# Stepwise changes to a minibinder against phosphopantetheine adenylyltransferase

The target was phosphopantetheine adenylyltransferase.

Target sequence: MTVGHLDVITRASALYDEVVVAVLFNPAKEGTFTPDERVELIEKSTAHLPGVRAEGFGDRLIVDVCRDLDAGVLLKGIRSDVDYDYELPMALMNREMTGVETLMLPGDPALGHYSSSLIRVIAARGADVSSMVPEPVLRPLLAKVRG

Starting binder sequence: SREERLREVAKVILESEDDEPTEEELRRVVEEAKKRGFRTIKVPKKYALIMLRDLRLLLRKYKNNPEFFEEALLRFVSGFFGSPDGDIFFDYED

The two are predicted to dock like this:
Amino acid sequence: MTVGHLDVITRASALYDEVVVAVLFNPAKEGTFTPDERVELIEKSTAHLPGVRAEGFGDRLIVDVCRDLDAGVLLKGIRSDVDYDYELPMALMNREMTGVETLMLPGDPALGHYSSSLIRVIAARGADVSSMVPEPVLRPLLAKVRG
Amino acid sequence: SREERLREVAKVILESEDDEPTEEELRRVVEEAKKRGFRTIKVPKKYALIMLRDLRLLLRKYKNNPEFFEEALLRFVSGFFGSPDGDIFFDYED
């Protein structure tokens, strides 16, 4: 989880009474954190935001999870036209399958260029990444990549 | 690795230059995913064909940009399914 992810969640919490952060397996990276660890770190990082919680799920369509949670909206943070290319087909398919709508929320541009993979690489090389991740994430991240 | 297995599935997805996949092409893609060890989740065939078309078009758009190609492949698969180990692909039913 980066400060860019926290920014989008914060903006969502200002718009909705309840926000469920869905934790998926991170397919781009061998797990720095397990799904359970990711849920815990997200909840610690969002503890100051009322109505926000995290839940891990797997082996299910995201629209089936939305139905079980009685959630009518998937919210996606976007940073670029490449993000839109990836998300639009999924958004249209999810609507077609179940009627769940997708809202795309631009994050703060100053925070949108931090990627978890880049942060992990530079942290392992000794760089100061304290401004790029939420405070509860920093020590666990450093322990995983330096230790 | 999962990335290597997904790349083999992507080769089957991209064998045709046509935009619209056939039911035979869908069958071959799903068989390749199962051969490569992916578990699958069934969706109605009409949606699976649309998913395959959309994935084909996206992969083709970024075919010559390895970073975006890999990201597209990984995000498309993970965007519909939660998977703790990343080993799920779509399948179909009538």
């Amino acid at each position: 989880m980066t400060v860019g992810h926290l920014d989008v969640i914060t903006r969502a919490s200002a718009l909705y009474d309840e926000v469920v952060v869905a934790v998926l397996f991170n397919p781009a990276k061998e797990g720095t954190f397990t799904p359970d660890e990711r849920v815990e770190l997200i909840e610690k990082s969002t503890a100051h935001l009322p109505g926000v919680r995290a839940e891990g799920f797997g082996d299910r369509l995201i629209v089936d999870v939305c139905r079980d949670l009685d959630a009518g909206v998937l919210l996606k943070g976007i940073r670029s036209d490449v993000d839109y290319d990836y998300e639009l087909p999924m958004a249209l398919m999810n609507r077609e399958m179940t009627g769940v709508e997708t809202l795309m929320l631009p994050g703060d541009p100053a925070l949108g260029h931090y990627s978890s993979s880049l942060i992990r690489v530079i942290a392992a090389r000794g760089a100061d990444v304290s401004s790029m991740v939420p405070e509860p994430v920093l020590r666990p991240l450093l322990a995983k990549v330096r230790g | 690795s999962r990335e290597e297995r997904l790349r083999e599935v992507a080769k089957v997805i991209l064998e045709s230059e046509d935009d619209e996949p056939t039911e035979e092409e869908l069958r071959r893609v799903v068989e390749e995913a199962k051969k490569r060890g992916f578990r699958t989740i069934k969706v109605p065939k009409k949606y699976a064909l649309i998913m395959l078309r959309d994935l084909r078009l996206l992969l083709r758009k970024y075919k010559n940009n390895p970073e975006f190609f890999e990201e597209a492949l990984l995000r498309f698969v993970s965007g519909f399914f939660g998977s703790p180990d990343g080993d799920i692909f779509f399948d179909y039913e009538d």

All structures and binding outcomes were computed predictions of the interface, with no experiment behind them.

## Round 1: p.Arg75His, p.Phe81Trp, p.Gly82Thr

Binder Arg75 formed salt bridges with target Asp83 and Glu87 and lay against Tyr86, near the like-charged Arg79. Binder Phe81 contacted target Leu61, while Gly82 grazed Leu24, Phe57 and Arg60. This variant's predicted binding was weaker than that of the starting design, which remained the incumbent. It could not be placed reliably, though histidine, being short and mostly neutral, may have forfeited the salt bridges.

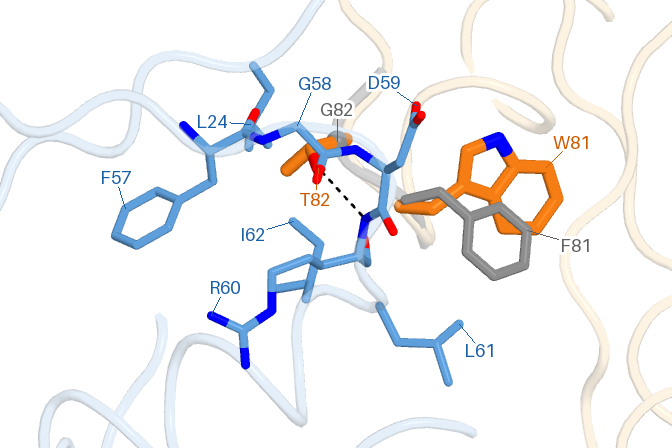
Binder changes p.Gly82Thr and p.Phe81Trp (old side chains gray, new orange) near target Leu24, Phe57, Arg60 and Leu61 (blue). Each close-up shows one of several predicted models, with close polar atoms joined by dashes; the text counts only contacts that most of the models share.

## Round 2: p.Arg39Lys, p.Phe81Tyr, p.Ser83Gly

Binder Arg39 paired with target Asp59, Phe81 rested on target Leu61, and Ser83 brushed target Phe25. Carrying these changes, the modelled complex appeared less stable than the incumbent. No dependable arrangement emerged, so contacts could not explain the decline.

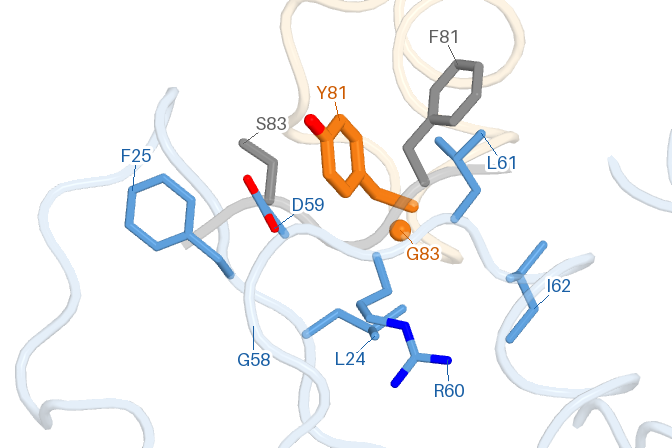
p.Phe81Tyr and p.Ser83Gly near target Phe25 and Leu61.

## Round 3: p.Arg39Phe, p.Lys61Glu, p.Tyr62Phe

Binder Arg39 and Lys61 formed salt bridges with target Asp59 and Asp85, respectively. Binder Tyr62 hydrogen-bonded to target Asp85 and touched Tyr86. The changes sharply reduced predicted binding. Placement was uncertain, but removing these polar partners and putting a carboxylate near target Asp85 was plausibly unfavorable.

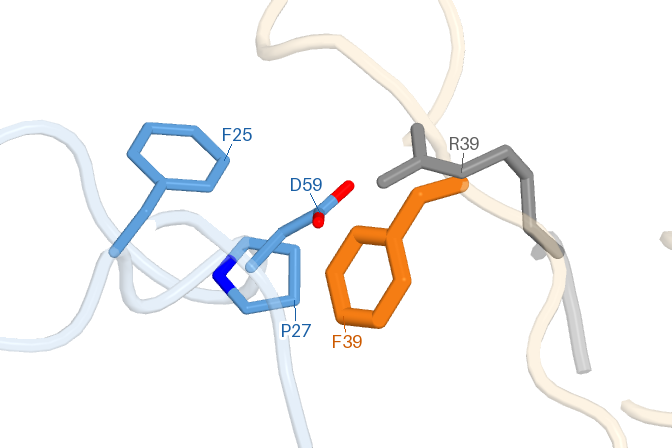
p.Arg39Phe near target Phe25, Pro27 and Asp59.

## Round 4: p.Asp54Tyr, p.Val77Leu, p.Phe80Val

Binder Asp54 touched target Pro89, and Val77 had no lasting contact. Binder Phe80 lay against target Met90, Met93, Asn94 and Met97, with a backbone hydrogen bond to Ile62. The variant was predicted to be a far stronger binder and became the incumbent.

The binder shifted. Its Tyr54 covered target Pro89, Leu92 and Met93 and hydrogen-bonded to Glu96, while Val80 kept the backbone bond. Binder Ile50 gained target Glu96 and Met97, and Tyr47 exchanged target Met93 and Glu96 for Thr98. An aromatic ring probably suited this largely nonpolar helix better than aspartate, although no change was tested alone.

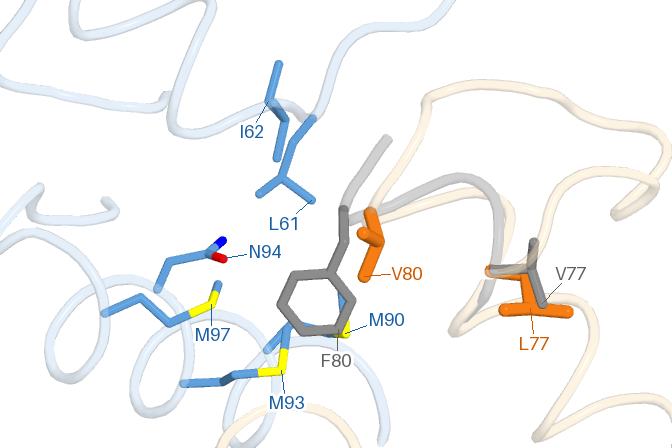
p.Phe80Val and p.Val77Leu near target Ile62, Met90, Met93 and Met97.

## Round 5: p.Glu3Leu, p.Lys11Arg, p.Glu93Ile

None of these binder residues consistently touched the target. Predicted affinity held steady, and the incumbent stayed. The replacements also made no lasting contact, which probably explained the indifference, although binder Leu58 lost target Tyr86.

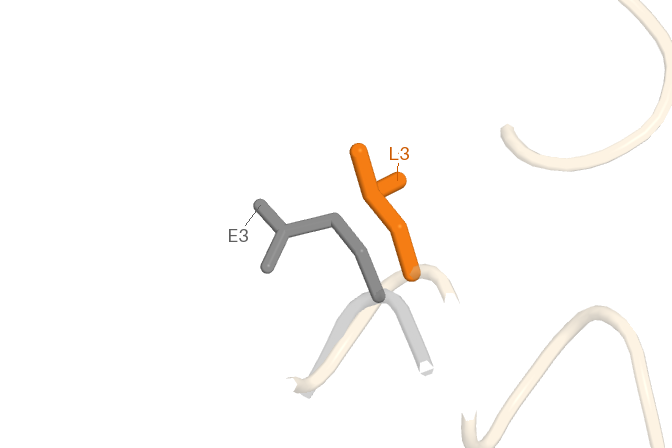
p.Glu3Leu, with no target residue close enough to show.

## Round 6: p.Tyr47Thr, p.Leu58Val, p.Arg75Lys

Binder Tyr47 contacted target Leu61, Met97 and Thr98. Binder Leu58 and Arg75 met target Tyr86, with the arginine also bridging to Asp83 and Glu87. Binding of this variant was computed to be weaker than the incumbent's. Thr47 retained only target Met97, Val58 moved to Pro89, and Lys75 kept Tyr86 without salt bridges. The shorter side chains probably lacked reach.

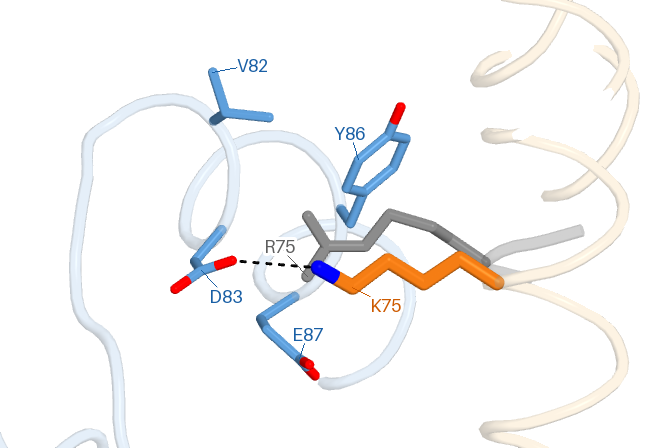
p.Arg75Lys near target Asp83, Tyr86 and Glu87.

## Round 7: p.Ile41Tyr, p.Ile50Met, p.Asp87Gly

Binder Ile41 touched target Asp59, and Ile50 met target Glu96 and Met97. Binder Asp87 hydrogen-bonded to target Asn26 and lay against Lys29. With these changes, the predicted complex appeared far less stable. Tyr41 and Met50 kept the same partners, but Gly87 disengaged and binder Ile88 lost target Asn26. Glycine may have loosened the loop while removing a charge complementary to target Lys29.

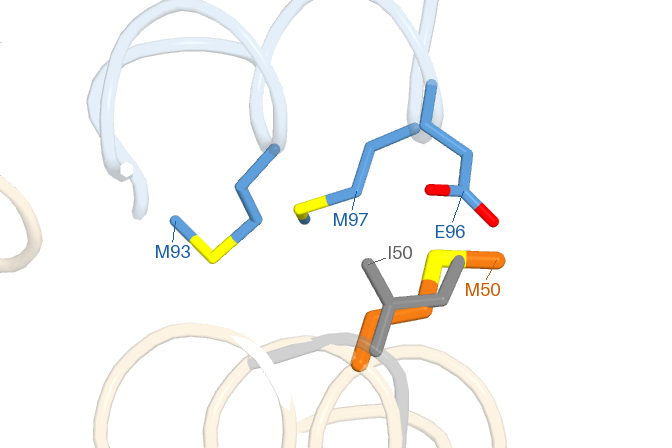
p.Ile50Met near target Met93, Glu96 and Met97.

## Round 8: p.Arg53Asn, p.Tyr54Phe, p.Leu58Tyr

Target Glu96 received a salt bridge from binder Arg53 and a hydrogen bond from Tyr54, while binder Leu58 touched target Tyr86. The net effect was to reduce predicted binding. Phe54 preserved the ring's packing and Tyr58 reached target Tyr86 and Pro89, but the polar links to Glu96 vanished, suggesting that packing alone could not satisfy that carboxylate.

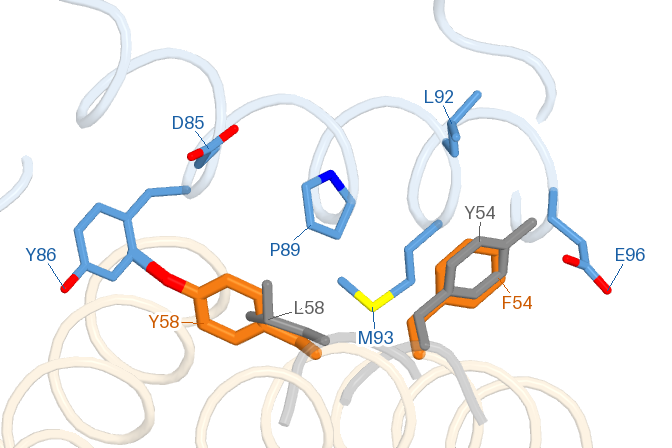
p.Tyr54Phe and p.Leu58Tyr near target Tyr86, Pro89 and Glu96.

## Round 9: p.Tyr54Asp, p.Val80Phe, p.Ser83Tyr

Binder Tyr54 engaged target Pro89, Leu92, Met93 and Glu96, Val80 bonded to the target's Ile62 backbone, and Ser83 skimmed target Asn26. The variant was a far weaker predicted binder than the incumbent. It found no reliable position. Because it restored the starting residues at 54 and 80 while keeping Leu77, the earlier gain probably arose at one or both of those sites, though Tyr83 confounded the comparison.

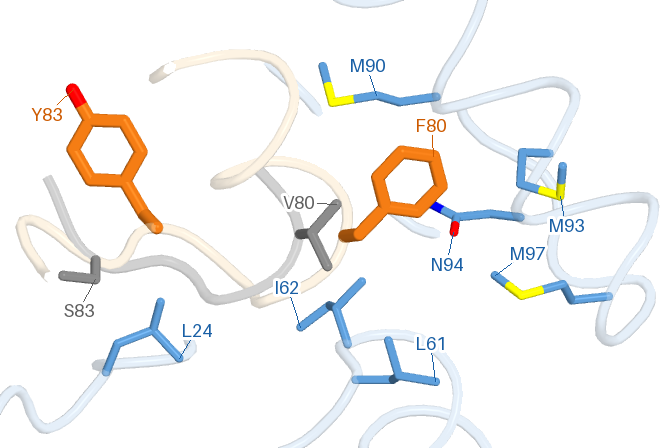
p.Val80Phe and p.Ser83Tyr near target Leu24, Ile62 and Met93.

## Round 10: p.Arg39Lys, p.Ala72Val, p.Val80Phe

Binder Arg39 engaged target Asn26, Ala28 and Asp59, Ala72 touched target Tyr86, and Val80 made the backbone bond to Ile62. For this variant, computed affinity declined steeply. The binder shifted, Lys39 lost contact, and Val72 stayed on target Tyr86. Phe80 met target Leu61, Met90 and Met93 without the backbone bond, so its bulk may have displaced the binder.

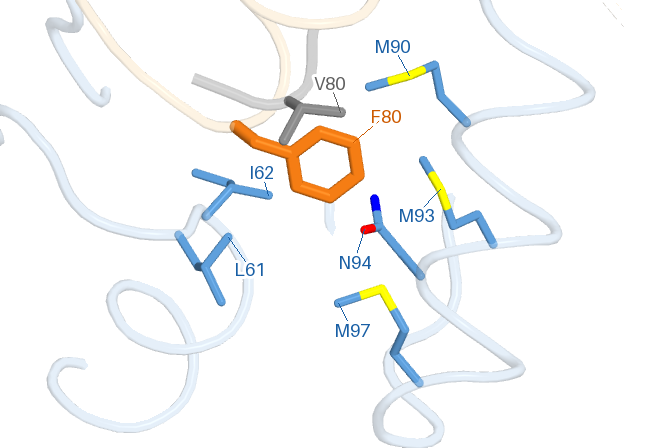
p.Val80Phe near target Leu61, Ile62, Met90 and Met93.

## Round 11: p.Tyr47Phe, p.Ile50Gln, p.Tyr62Asn

Binder Tyr47 lay against target Leu61, Met97 and Thr98, Ile50 against Glu96 and Met97, and Tyr62 against Tyr86. This variant's modelled binding was far weaker than the incumbent's. Phe47 contacted target Glu96 and Met97, Gln50 only grazed the target, and Asn62 had no stable partner. Diminished nonpolar packing was a likely cause.

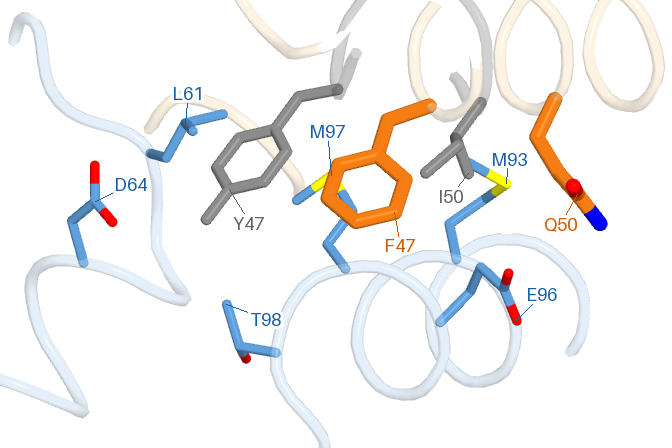
p.Tyr47Phe and p.Ile50Gln near target Leu61, Glu96, Met97 and Thr98.

## Round 12: p.Ile50Tyr, p.Met51Tyr, p.Ala72Ile

Binder Ile50 touched target Glu96 and Met97, Met51 nestled among target Leu61, Met93 and Met97, and Ala72 met target Tyr86. Carrying the larger residues, the complex was predicted to be far less stable. No trustworthy placement resulted, possibly because these sites were overfilled.

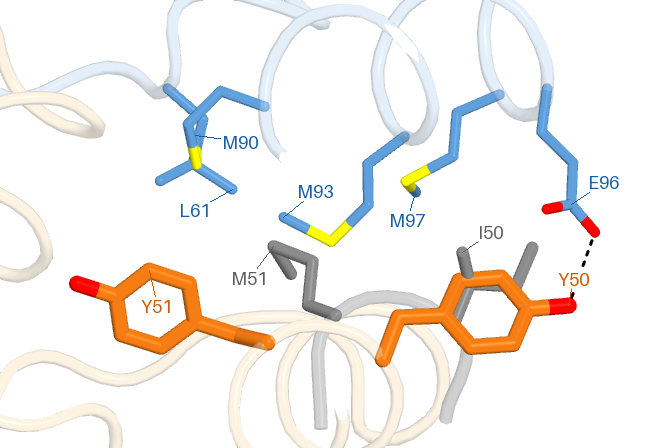
p.Ile50Tyr and p.Met51Tyr near target Leu61, Met93 and Met97.

## Round 13: p.Met51Tyr, p.Ala72Leu, p.Asp87Leu

Binder Met51 contacted target Leu61, Met93 and Met97, Ala72 target Tyr86, and Asp87 target Asn26 and Lys29. Together, the changes greatly reduced predicted binding. Tyr51 lost target Leu61, Leu72 kept Tyr86, and Leu87 disengaged. Binder Arg39 and Arg75 lost polar links to target Asn26 and Asp83, respectively. A rigid ring may have fitted worse than flexible methionine, and losing the loop's aspartate may also have contributed.

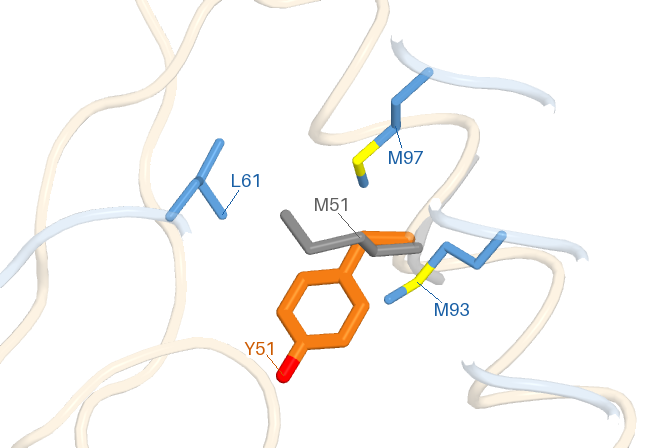
p.Met51Tyr near target Leu61, Met93 and Met97.

## Round 14: p.Glu3Arg, p.Ser83Asp, p.Pro84Glu

Binder Ser83 lightly touched target Asn26, whereas Glu3 and Pro84 had no persistent contacts. The variant was predicted to be a stronger binder and became the incumbent. The contacts did not explain this: the replacements gained no partners, binder Tyr62 left target Tyr86, and Asp87 lost its hydrogen bond to target Asn26. A more acidic loop might have complemented nearby positive charge.

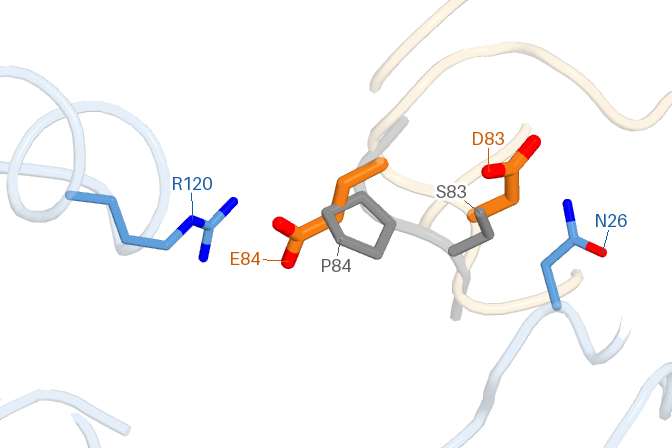
p.Ser83Asp and p.Pro84Glu near target Asn26 and Arg120.

## Round 15: p.Arg39Tyr, p.Ile41Met, p.Tyr54Trp

Binder Arg39 engaged target Asn26, Ala28 and Asp59, Ile41 touched Asp59, and Tyr54 spanned target Pro89, Leu92, Met93 and Glu96. Expected affinity stayed about level, and the incumbent was retained. Trp54 reproduced tyrosine's packing and hydrogen bond. Tyr39 met target Ala28 and Lys29, Met41 added target Arg60 and Leu61, and binder Asp83 paired with Lys29. These gains may have offset losing the arginine's polar links, the backbone bond of binder Val80 and the packing of Phe81.

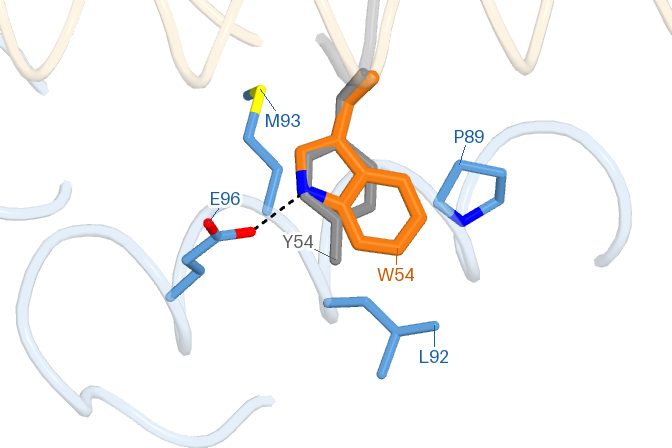
p.Tyr54Trp near target Pro89, Leu92, Met93 and Glu96.

## Round 16: p.Lys61Leu, p.Phe76Pro, p.Ile88Leu

Binder Lys61 brushed target Asp85, Phe76 rested on target Met90 and Met93, and Ile88 touched target Asn26. Predicted binding for this variant was far weaker than the incumbent's. Its position was unresolved, but proline probably disrupted the binder helix while removing an aromatic partner for the methionines.

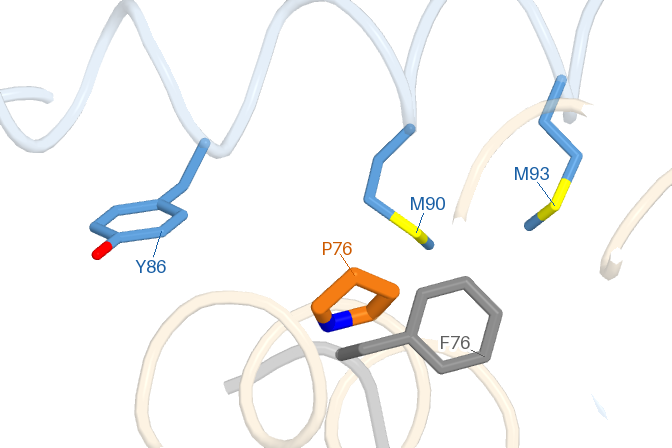
p.Phe76Pro near target Tyr86, Met90 and Met93.

## The resulting design and the target's preferences

The best design came from round 14 and was predicted to bind far better than the start. It carried p.Glu3Arg, p.Asp54Tyr, p.Val77Leu, p.Phe80Val, p.Ser83Asp and p.Pro84Glu.

Final binder sequence: SRRERLREVAKVILESEDDEPTEEELRRVVEEAKKRGFRTIKVPKKYALIMLRYLRLLLRKYKNNPEFFEEALLRFLSGVFGDEDGDIFFDYED

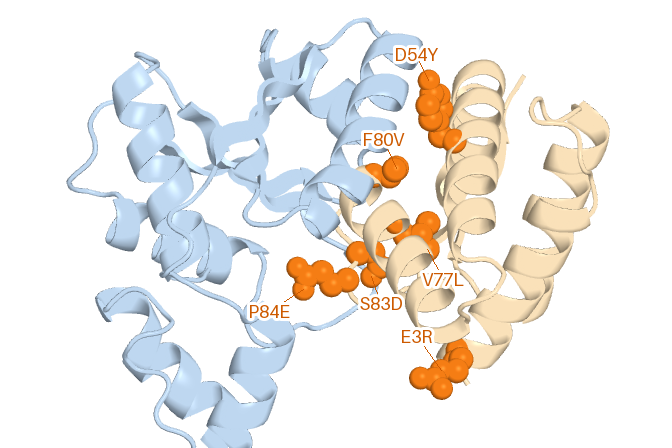
The whole final complex, with the target pale blue, the binder pale orange and side chains differing from the start as orange spheres.

Because changes came in groups, individual preferences remained inferences. The predictions favored nonpolar coverage of target Leu61 and the Pro89 to Met97 helix by binder Tyr47, Ile50, Met51, Phe76 and Phe81, with a compact valine at 80. Binder position 54 was best served by an aromatic hydrogen-bond donor, tyrosine or tryptophan, which joined Arg53 at target Glu96. Around this core, they favored binder Arg75 near target Asp83 and Tyr86, and an acidic loop, including Asp87, near target Lys29. Binder Arg39 paired with target Asp59 but was replaceable in one combination.

The predictions argued against bulky rings at binder positions 50, 51 and 80, shorter side chains at 47 and 75, glutamine at 50, proline at 76, and removal of Asp87 or the polar partners of target Glu96.